Mutational analysis of an antibody Fv designed against a glutaredoxin-like protein

The starting design is a 241-residue antibody Fv that sits against a glutaredoxin-like protein from Acidobacteriota, mainly through its heavy-chain loops. All structures here are computer models, and every effect on binding is predicted from them rather than measured.

Target sequence: MEVKVYGTSWCEDTQRTLKQLSGFGVAYEYIDIEQDTEAARWVREQNGGKQRTPTLEVGGQILSVPDEEELESVLREKGFMA

Starting design: VH: QVQLVQSGAEVKKPGSSVKVSCKASGGDSDLFVISWVRQAPGQGLEWMGWIIPLLNKTNYAQKFQGRVIITADESSNTAYMELNSLKSEDTAVYYCAKATNDYDDDDDDYFTIMFSIWGQGTMVTVSS VL: DIVLTQTPLSLPVSLGDQASISCRSSQSIEDSDGYNDLHWYLQKPGQSPKLLIYKASKRDSGVPDRFSGSGSGTDFTLKISRVEAEDLGVYFCSQIGEGPRLTFGAGTKLELK

Co-folded model of the target and the binder:
């Protein structure tokens, strides 16, 4: 799986990003960092020590709290969308 | 502005069931997280459970486990609470409330969960 | 299981009085970042609850500045500097704990003497 979303269930931005991915028809793996301390640590490492959600890994590229335009652009660049 | 509009009052007999609806409308009406809270006459607020429709997750307060079913229909932005095996003690006003994250943008890496949007309430009366 | 204990349960006042309501939690609700997710609601007669104060001390939009919240850990206070008729009703403290699970205090009824 080359699209991963790290977030929490009660984060509005996380849910918005999951809906955007589904709307694009892009498969993803959702990782709930409240249930996974290693994933939470990794998220902080990607964000200068801060727990920013959602944090995505898209074909090896890290996106922190992307807006829809940024997300769509990276998905197209990495070949997940036409 | 997002509003939660609940179904109308109901009178039920003991042993029956009730299903209360809660429709989000106006503004950005995505459900996100919907919680159900009830209030018996003259009493305080009692949490029943919540649903996160996108993730197909629910959590019920222990008191209601086995009697409450919370569901949602994302296509209509409507959540439902069904309470089974009704007793006179279930006579109450039932509220839905929508979670929101913190409105303060000063700390982008922190959010608080709060229920800032409430439905008008649905009176359910259980009487023989 | 976090229990929120409000005192007093009934608070008779005259208009213009200062009012103070306490909410004590059975264990600290301070998170690892030092934030206290303790919220205050007002329920006026015949109405649904309305958020007043969130994160212990922040006023929700449109809430007059005569309302203030304070406290941390286990001890929280809501103050009204000058009670007006529209402030009468029942005040609830609330928190969202692990799970998450919501809990409410029993309420404090602010009423005229």
């Amino acid at each position: 799986m080359e699209v991963k979303v790290y977030g929490t269930s009660w984060c509005e931005d996380t849910q918005r990003t999951l809906k955007q991915l589904s709307g694009f028809g892009v498969a993803y793996e959702y990782i709930d960092i409240e249930q996974d301390t290693e994933a939470a640590r990794w998220v902080r490492e990607q964000n200068g020590g801060k727990q920013r959600t959602p944090t995505l890994e898209v074909g090896g590229q890290i996106l922190s709290v992307p807006d829809e335009e940024e997300l769509e652009s990276v998905l197209r660049e990495k070949g997940f969308m036409a | 502005q997002v509003q939660l509009v609940q179904s109308g009052a109901e009178v039920k007999k003991p042993g029956s069931s009730v299903k209360v609806s809660c429709k989000a409308s106006g503004g950005d009406s995505d459900l996100f997280v919907i919680s159900w809270v009830r209030q018996a006459p003259g009493q305080g607020l009692e949490w029943m459970g919540w649903i996160i429709p996108l993730l197909n997750k629910t959590n019920y307060a222990q008191k209601f486990q086995g009697r409450v079913i919370i569901t949602a229909d994302e296509s209509s932005n409507t959540a439902y609470m069904e309470l089974n095996s009704l007793k006179s003690e279930d006579t109450a006003v039932y509220y839905c409330a929508k979670a929101t994250n913190d409105y303060d943008d000063d700390d982008d890496d922190y959010f608080t969960i709060m229920f800032s949007i409430w439905g008008q309430g649905t009176m359910v009366t259980v009487s023989s | 299981d976090i229990v929120l204990t409000q005192t007093p349960l009934s608070l008779p006042v005259s208009l213009g009085d200062q009012a103070s309501i306490s909410c004590r939690s059975s264990q600290s609700i301070e998170d690892s970042d030092g934030y206290n997710d303790l919220h205050w609601y007002l329920q006026k007669p015949g109405q649904s609850p309305k958020l007043l104060i969130y994160k212990a001390s922040k006023r929700d939009s449109g809430v007059p500045d005569r309302f203030s919240g304070s406290g941390s850990g286990t001890d929280f206070t809501l103050k009204i500097s000058r009670v007006e008729a529209e402030d009468l009703g029942v005040y609830f403290c609330s928190q969202i704990g692990e799970g998450p699970r919501l809990t409410f205090g029993a309420g404090t009824k602010l009423e005229l003497k």

Binder residues carry H: for the heavy chain or L: for the light chain, and target residues have no prefix. Numbering is sequential along each chain.

The interface centres on W10, a target loop residue surrounded by H:F32, H:V33, H:W50, H:I52, H:F111, H:I113, H:F115 and L:P100. H:N101 hydrogen-bonds to the backbone of W10 and E12. In CDR-H2, H:L54 lies against the helical residues Q15, L18 and K19, and H:L55 against S9 and the strand residue Y30. Salt bridges join H:D30 to K19 and H:K57 to D32, while H:D109 rests on K50 and R52.

Should the binder carry H:D30E + H:N101K + H:D109Y, its affinity is predicted to fall far below that of the starting design, which is kept. The original residues supply the K19 salt bridge, backbone hydrogen bonds at W10 and E12, and contact with K50 and R52. The mutant cannot be placed reliably on the target, so its contacts offer no explanation.

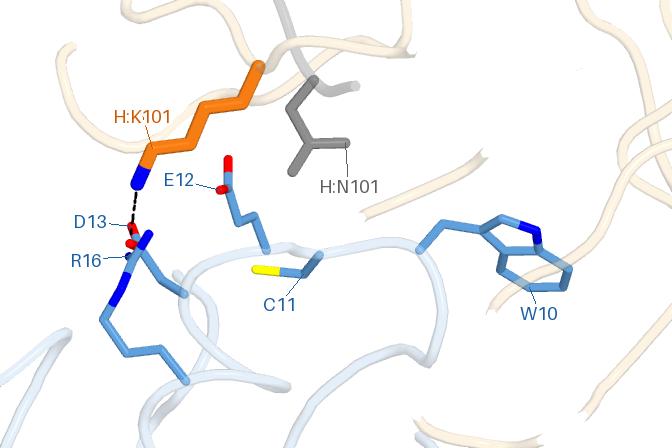
H:N101K beside W10, C11, E12, D13 and R16, with the old side chain in gray, the new in orange and target residues in blue. The close-ups each come from a single predicted structure, whose polar contacts are dashed; some don't hold up in repeat predictions, and the text doesn't count them.

The H:I113V mutant is modelled as a better binder than the starting design and becomes the best design so far. This CDR-H3 residue touches W10 with either side chain. Nearby, H:D108 gains a salt bridge to K50 and H:D109 leaves R52, suggesting that the smaller valine lets the loop settle differently.

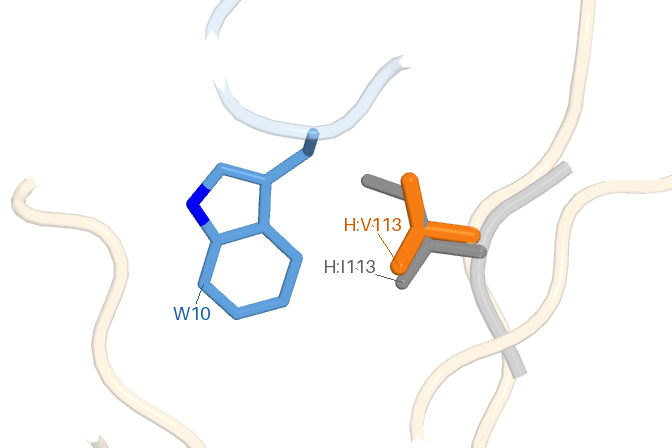
H:I113V beside W10.

In silico, H:F111Y should leave affinity about unchanged, and it is not adopted. The ring still lies on W10 and C11, and the added hydroxyl hydrogen-bonds to T8. That bond may only repay the cost of taking the hydroxyl out of water.

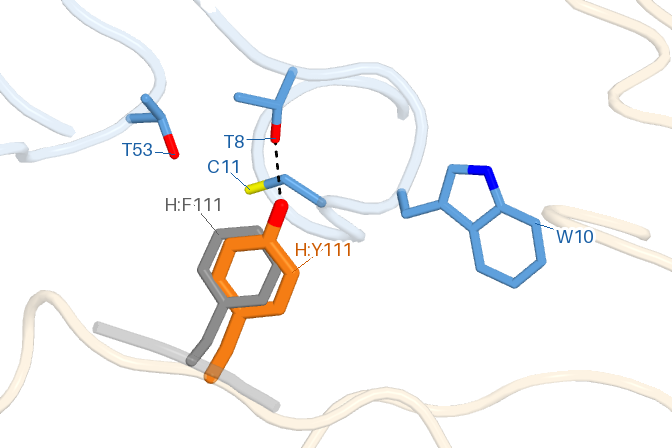
H:F111Y with T8, W10, C11 and T53.

The H:N101L + H:D109E + L:D33L substitutions are predicted to reduce affinity sharply and are discarded. Leucine still touches E12 but has no polar side-chain group, and the hydrogen bonds of H:N101 disappear. H:E109 retains the contacts with K50 and Q51, although H:D108 loses its salt bridge, and neither L:D33 nor L:L33 engages the target. The lost polar interactions are a plausible cause, but no mutation is isolated.

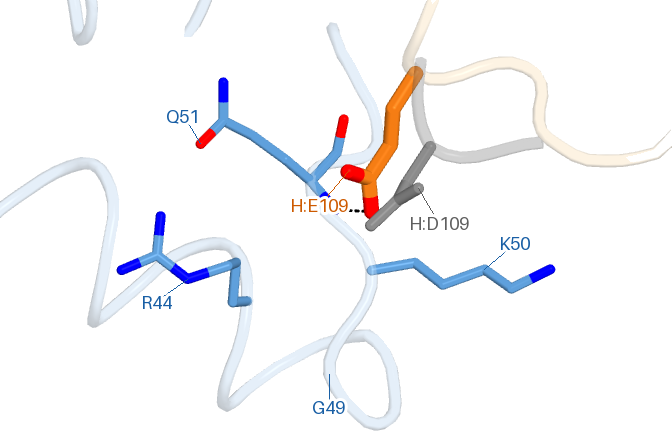
H:D109E near R44, G49, K50 and Q51.

The H:N101Q mutant is expected to bind about as well as the best design so far, which stands. Glutamine keeps the packing on E12 and a hydrogen bond to its backbone, but gives up the bond to W10. Elsewhere, L:I96 reaches W10 and H:K57 loses its hydrogen bond to S9. A longer amide thus appears tolerable here.

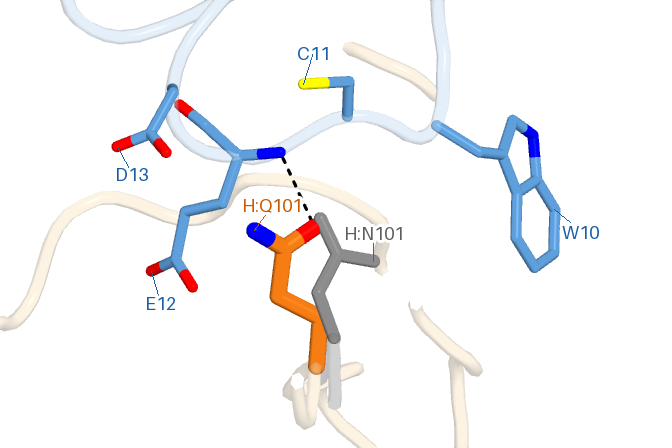
H:N101Q alongside W10, C11, E12 and D13.

Should the binder carry H:F32G + H:L54V + L:P100R, its affinity is expected to rise, and all three mutations are carried forward. Glycine removes the CDR-H1 ring that covered W10, C11, E12 and Q15, leaving only a glancing contact with Q15. H:V54 keeps the helix contacts, and L:R100 lies against W10 as proline did. H:L55 now reaches L18, H:A99 and L:I96 meet W10, and H:K57 loses its bond to S9. Smaller side chains may let neighbours close in, but the gain cannot be assigned to one mutation.

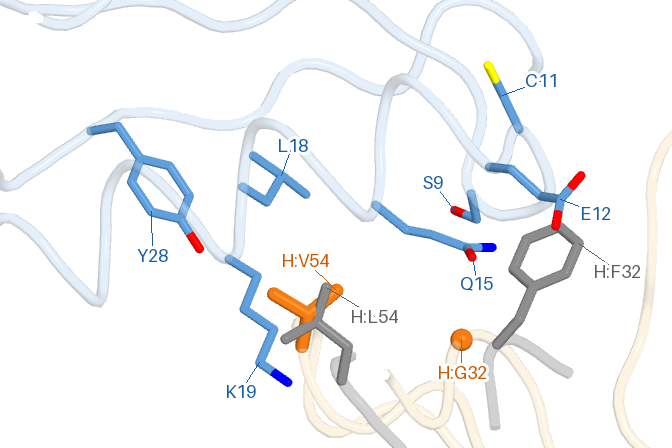
H:L54V and H:F32G with S9, C11, E12, Q15, L18, K19 and Y28.

In silico, H:D28A + H:Y103L + H:F111R should lower affinity, so the set is dropped. Alanine removes a salt bridge between H:D28 and R16, and H:L103 loses faint contacts with C11 and D13. H:R111 gives up the packing on W10 and C11 and brings a positive charge near R44, probably a repulsive pairing. Although H:Y110 picks up C11, H:K57 parts from D32 and H:D109 from Q51.

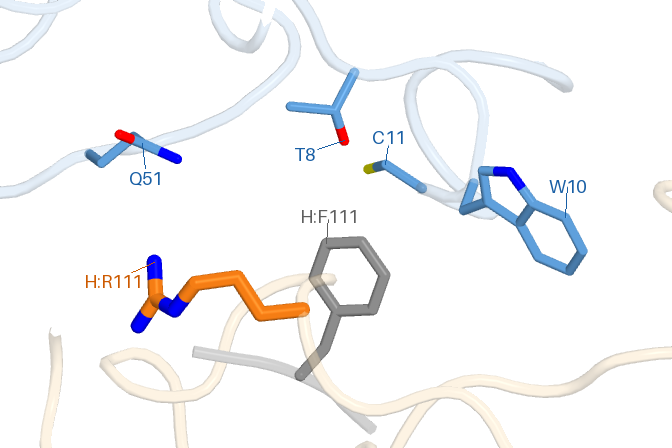
H:F111R with T8, W10, C11 and Q51.

The H:D30E + H:L55E + H:A99W substitutions greatly reduce predicted affinity and are not kept. The original residues contact K19, the S9, L18 and Y30 patch, and W10, respectively. No dependable binding geometry emerges for the mutant, so a charge buried against L18 or crowding at W10 remains conjecture.

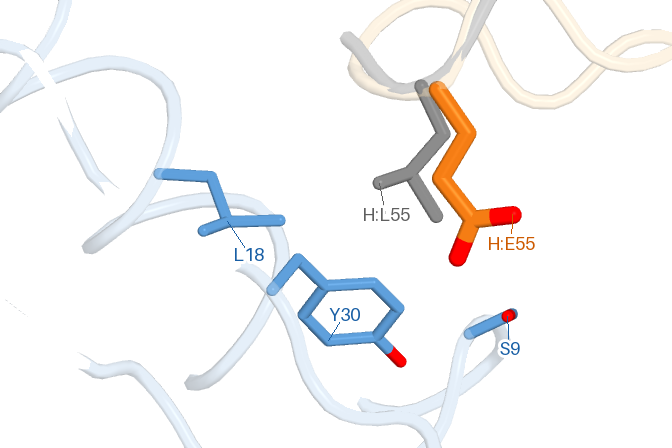
H:L55E near S9, L18 and Y30, with the mutant laid onto the earlier design's pose.

The H:N101Q + H:F111Y + L:D37L mutant is predicted to bind more tightly than the best design so far and takes its place. H:Q101 holds E12 while giving up the W10 backbone bond, and H:Y111 stays on W10 and C11, this time without bonding to T8. Neither L:D37 nor L:L37, in CDR-L1, makes lasting contact. Each heavy-chain mutation is neutral alone in an earlier background, so the gain may reflect L:D37L, the combination or the changed background. The contacts do not explain it.

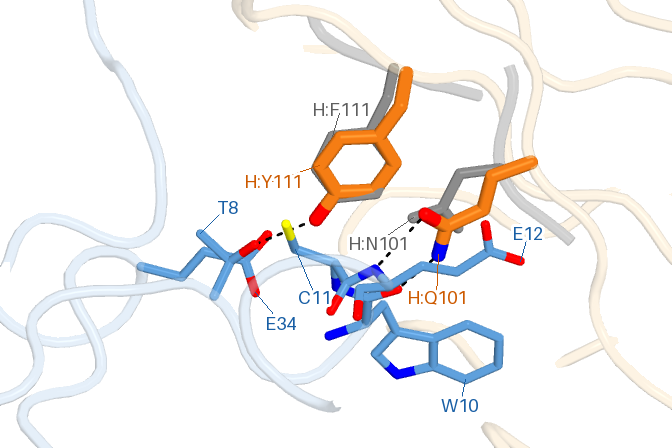
H:N101Q and H:F111Y with T8, W10, C11, E12 and E34.

Should the binder carry H:D105S + L:Y35N + L:I96L, its computed affinity holds steady, and the set is not adopted. The first two positions make no consistent target contact before or after, and leucine takes over the contact of L:I96 with W10, so the interface changes little.

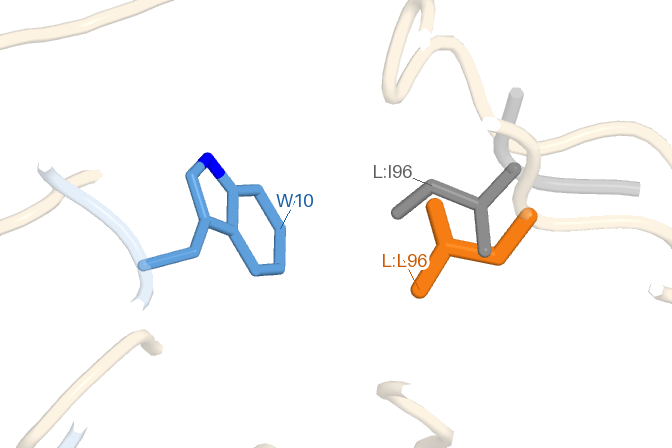
L:I96L beside W10.

The L:I29L + L:S32D + L:I96L mutant is modelled as about as good a binder as the best design so far, which is retained. The two CDR-L1 positions do not engage the target in either form. L:L96 again touches W10, and H:A99 loses its own W10 contact at no evident net cost.

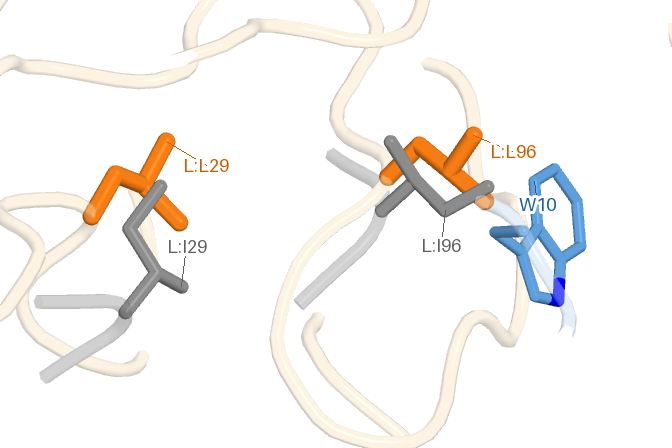
L:I96L and L:I29L shown with W10.

In silico, H:I52G + H:V54T + H:D109R should lower affinity greatly, and none is kept. Glycine strips away packing on W10 and Q15 and only grazes S9. H:T54 leaves the helix for S9, Y30 and a hydrogen bond to the T8 backbone, while H:R109 loses Q51 and R52. The binder shifts, bringing H:P53 onto W10 and Q15 but breaking the salt bridge from H:D28 to R16. The new contacts apparently cannot replace the original fit.

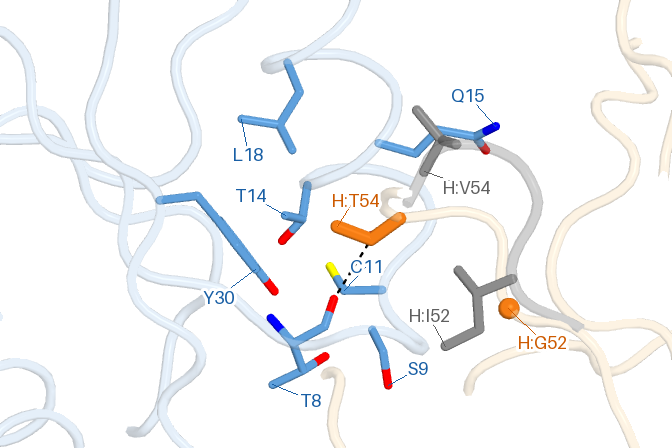
H:V54T and H:I52G near T8, S9, Q15, L18 and Y30, with the old binder laid onto the new pose.

The H:D30S + H:K57Y + H:F115L substitutions are expected to reduce affinity and are set aside. The salt bridges to K19 and D32 vanish, with H:S30 just brushing K19 and H:Y57 resting on S9. Neither H:L115 nor L:I96 stays on W10. A new salt bridge from H:D108 to R52 seems too little to offset these losses.

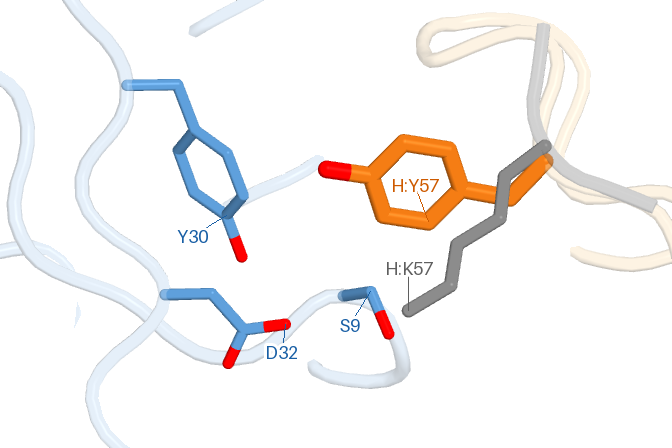
H:K57Y with S9, Y30 and D32.

The H:W50Y + H:Y103W + H:D109T mutant is predicted to bind less tightly than the best design so far, which stays. H:Y50 still meets W10, H:W103 loses a marginal contact with E12, and H:T109 touches K50 and Q51 instead of Q51 and R52. The smaller ring against W10 and the loss of a negative charge beside R52 could each contribute.

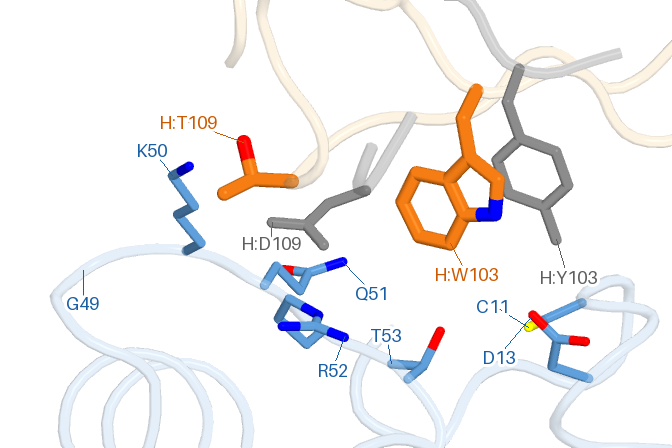
H:D109T and H:Y103W near C11, D13, K50, Q51 and R52.

Should the binder carry H:L55Y, its affinity is predicted to fall steeply, so leucine remains. Tyrosine keeps S9, L18 and Y30 and adds Q15, and H:K98 gains a salt bridge to E12. However, H:D30 no longer packs against K19, nor H:Q101 against E12. The ring is probably too bulky for this site between helix and strand, disturbing the surrounding fit even as it touches more of the target.

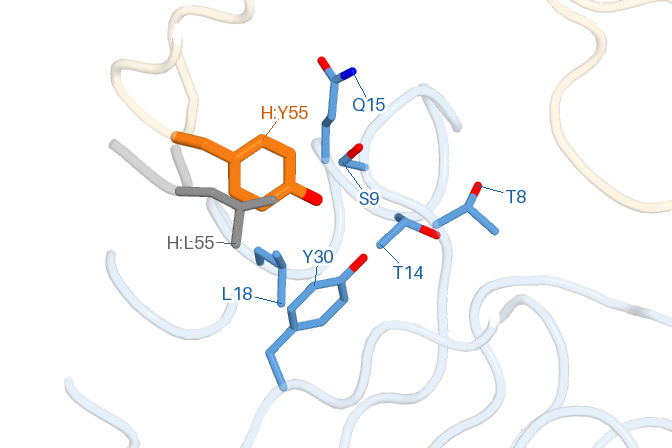
H:L55Y among T8, S9, T14, Q15, L18 and Y30.

The L:I96L mutant is modelled as roughly the equal of the best design so far and is not adopted. Both isomers touch W10 from CDR-L3, which suggests that the branching of this side chain matters little.

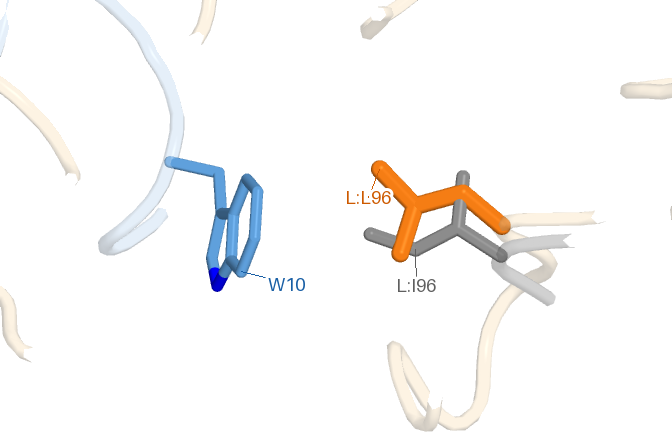
L:I96L next to W10.

In silico, L:R100L should lower affinity by a large margin, and arginine is kept. Leucine still touches W10, but L:I96 no longer does. Arginine may offer a cation–π interaction with the indole or an attraction to nearby E34, although the contacts establish neither.

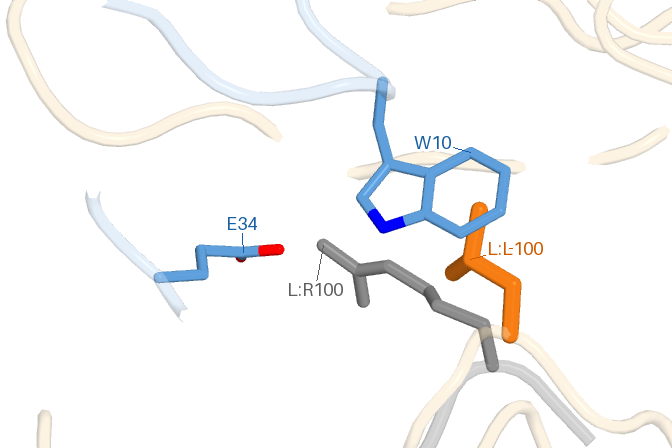
L:R100L with W10 and E34.

The best design overall carries H:F32G + H:L54V + H:N101Q + H:F111Y + H:I113V + L:D37L + L:P100R. It is predicted to bind far better than the starting design, and its interface is modelled with confidence.

Final design: VH: QVQLVQSGAEVKKPGSSVKVSCKASGGDSDLGVISWVRQAPGQGLEWMGWIIPVLNKTNYAQKFQGRVIITADESSNTAYMELNSLKSEDTAVYYCAKATQDYDDDDDDYYTVMFSIWGQGTMVTVSS VL: DIVLTQTPLSLPVSLGDQASISCRSSQSIEDSDGYNLLHWYLQKPGQSPKLLIYKASKRDSGVPDRFSGSGSGTDFTLKISRVEAEDLGVYFCSQIGEGRRLTFGAGTKLELK

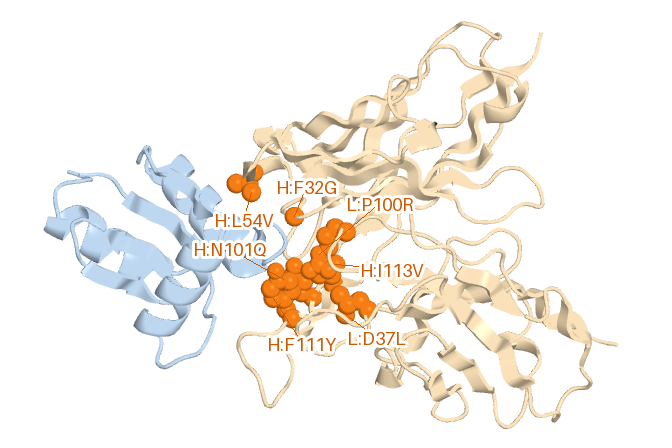
The final complex, with the target in pale blue, the binder in pale orange and side chains that differ from the start as orange spheres.

The predictions favor a binder that encloses W10 with aromatic residues at H:50, H:111 and H:115 and aliphatic ones at H:33, H:52, H:99, H:113 and L:96. Valine is preferred to isoleucine at H:113, and arginine strongly to leucine at L:100. H:111 accepts phenylalanine or tyrosine, and L:96 isoleucine or leucine. Beside W10, the favored designs place an amide at H:101 to hydrogen-bond with the E12 backbone, and moderately sized aliphatic residues at H:54 and H:55 against the helix and Y30. They also keep complementary charges around the rim, with H:D28 at R16, H:D30 at K19, H:K57 at D32 and H:D109 beside R52.

The clearest changes to avoid are H:L55Y and L:R100L, each predicted to be very costly alone. On the weaker evidence of combined mutations, the predictions also disfavor lysine or leucine at H:101, charge at H:55 or H:111, bulk at H:99, smaller residues at H:50, H:52 or H:115, and alteration of those charged rim residues.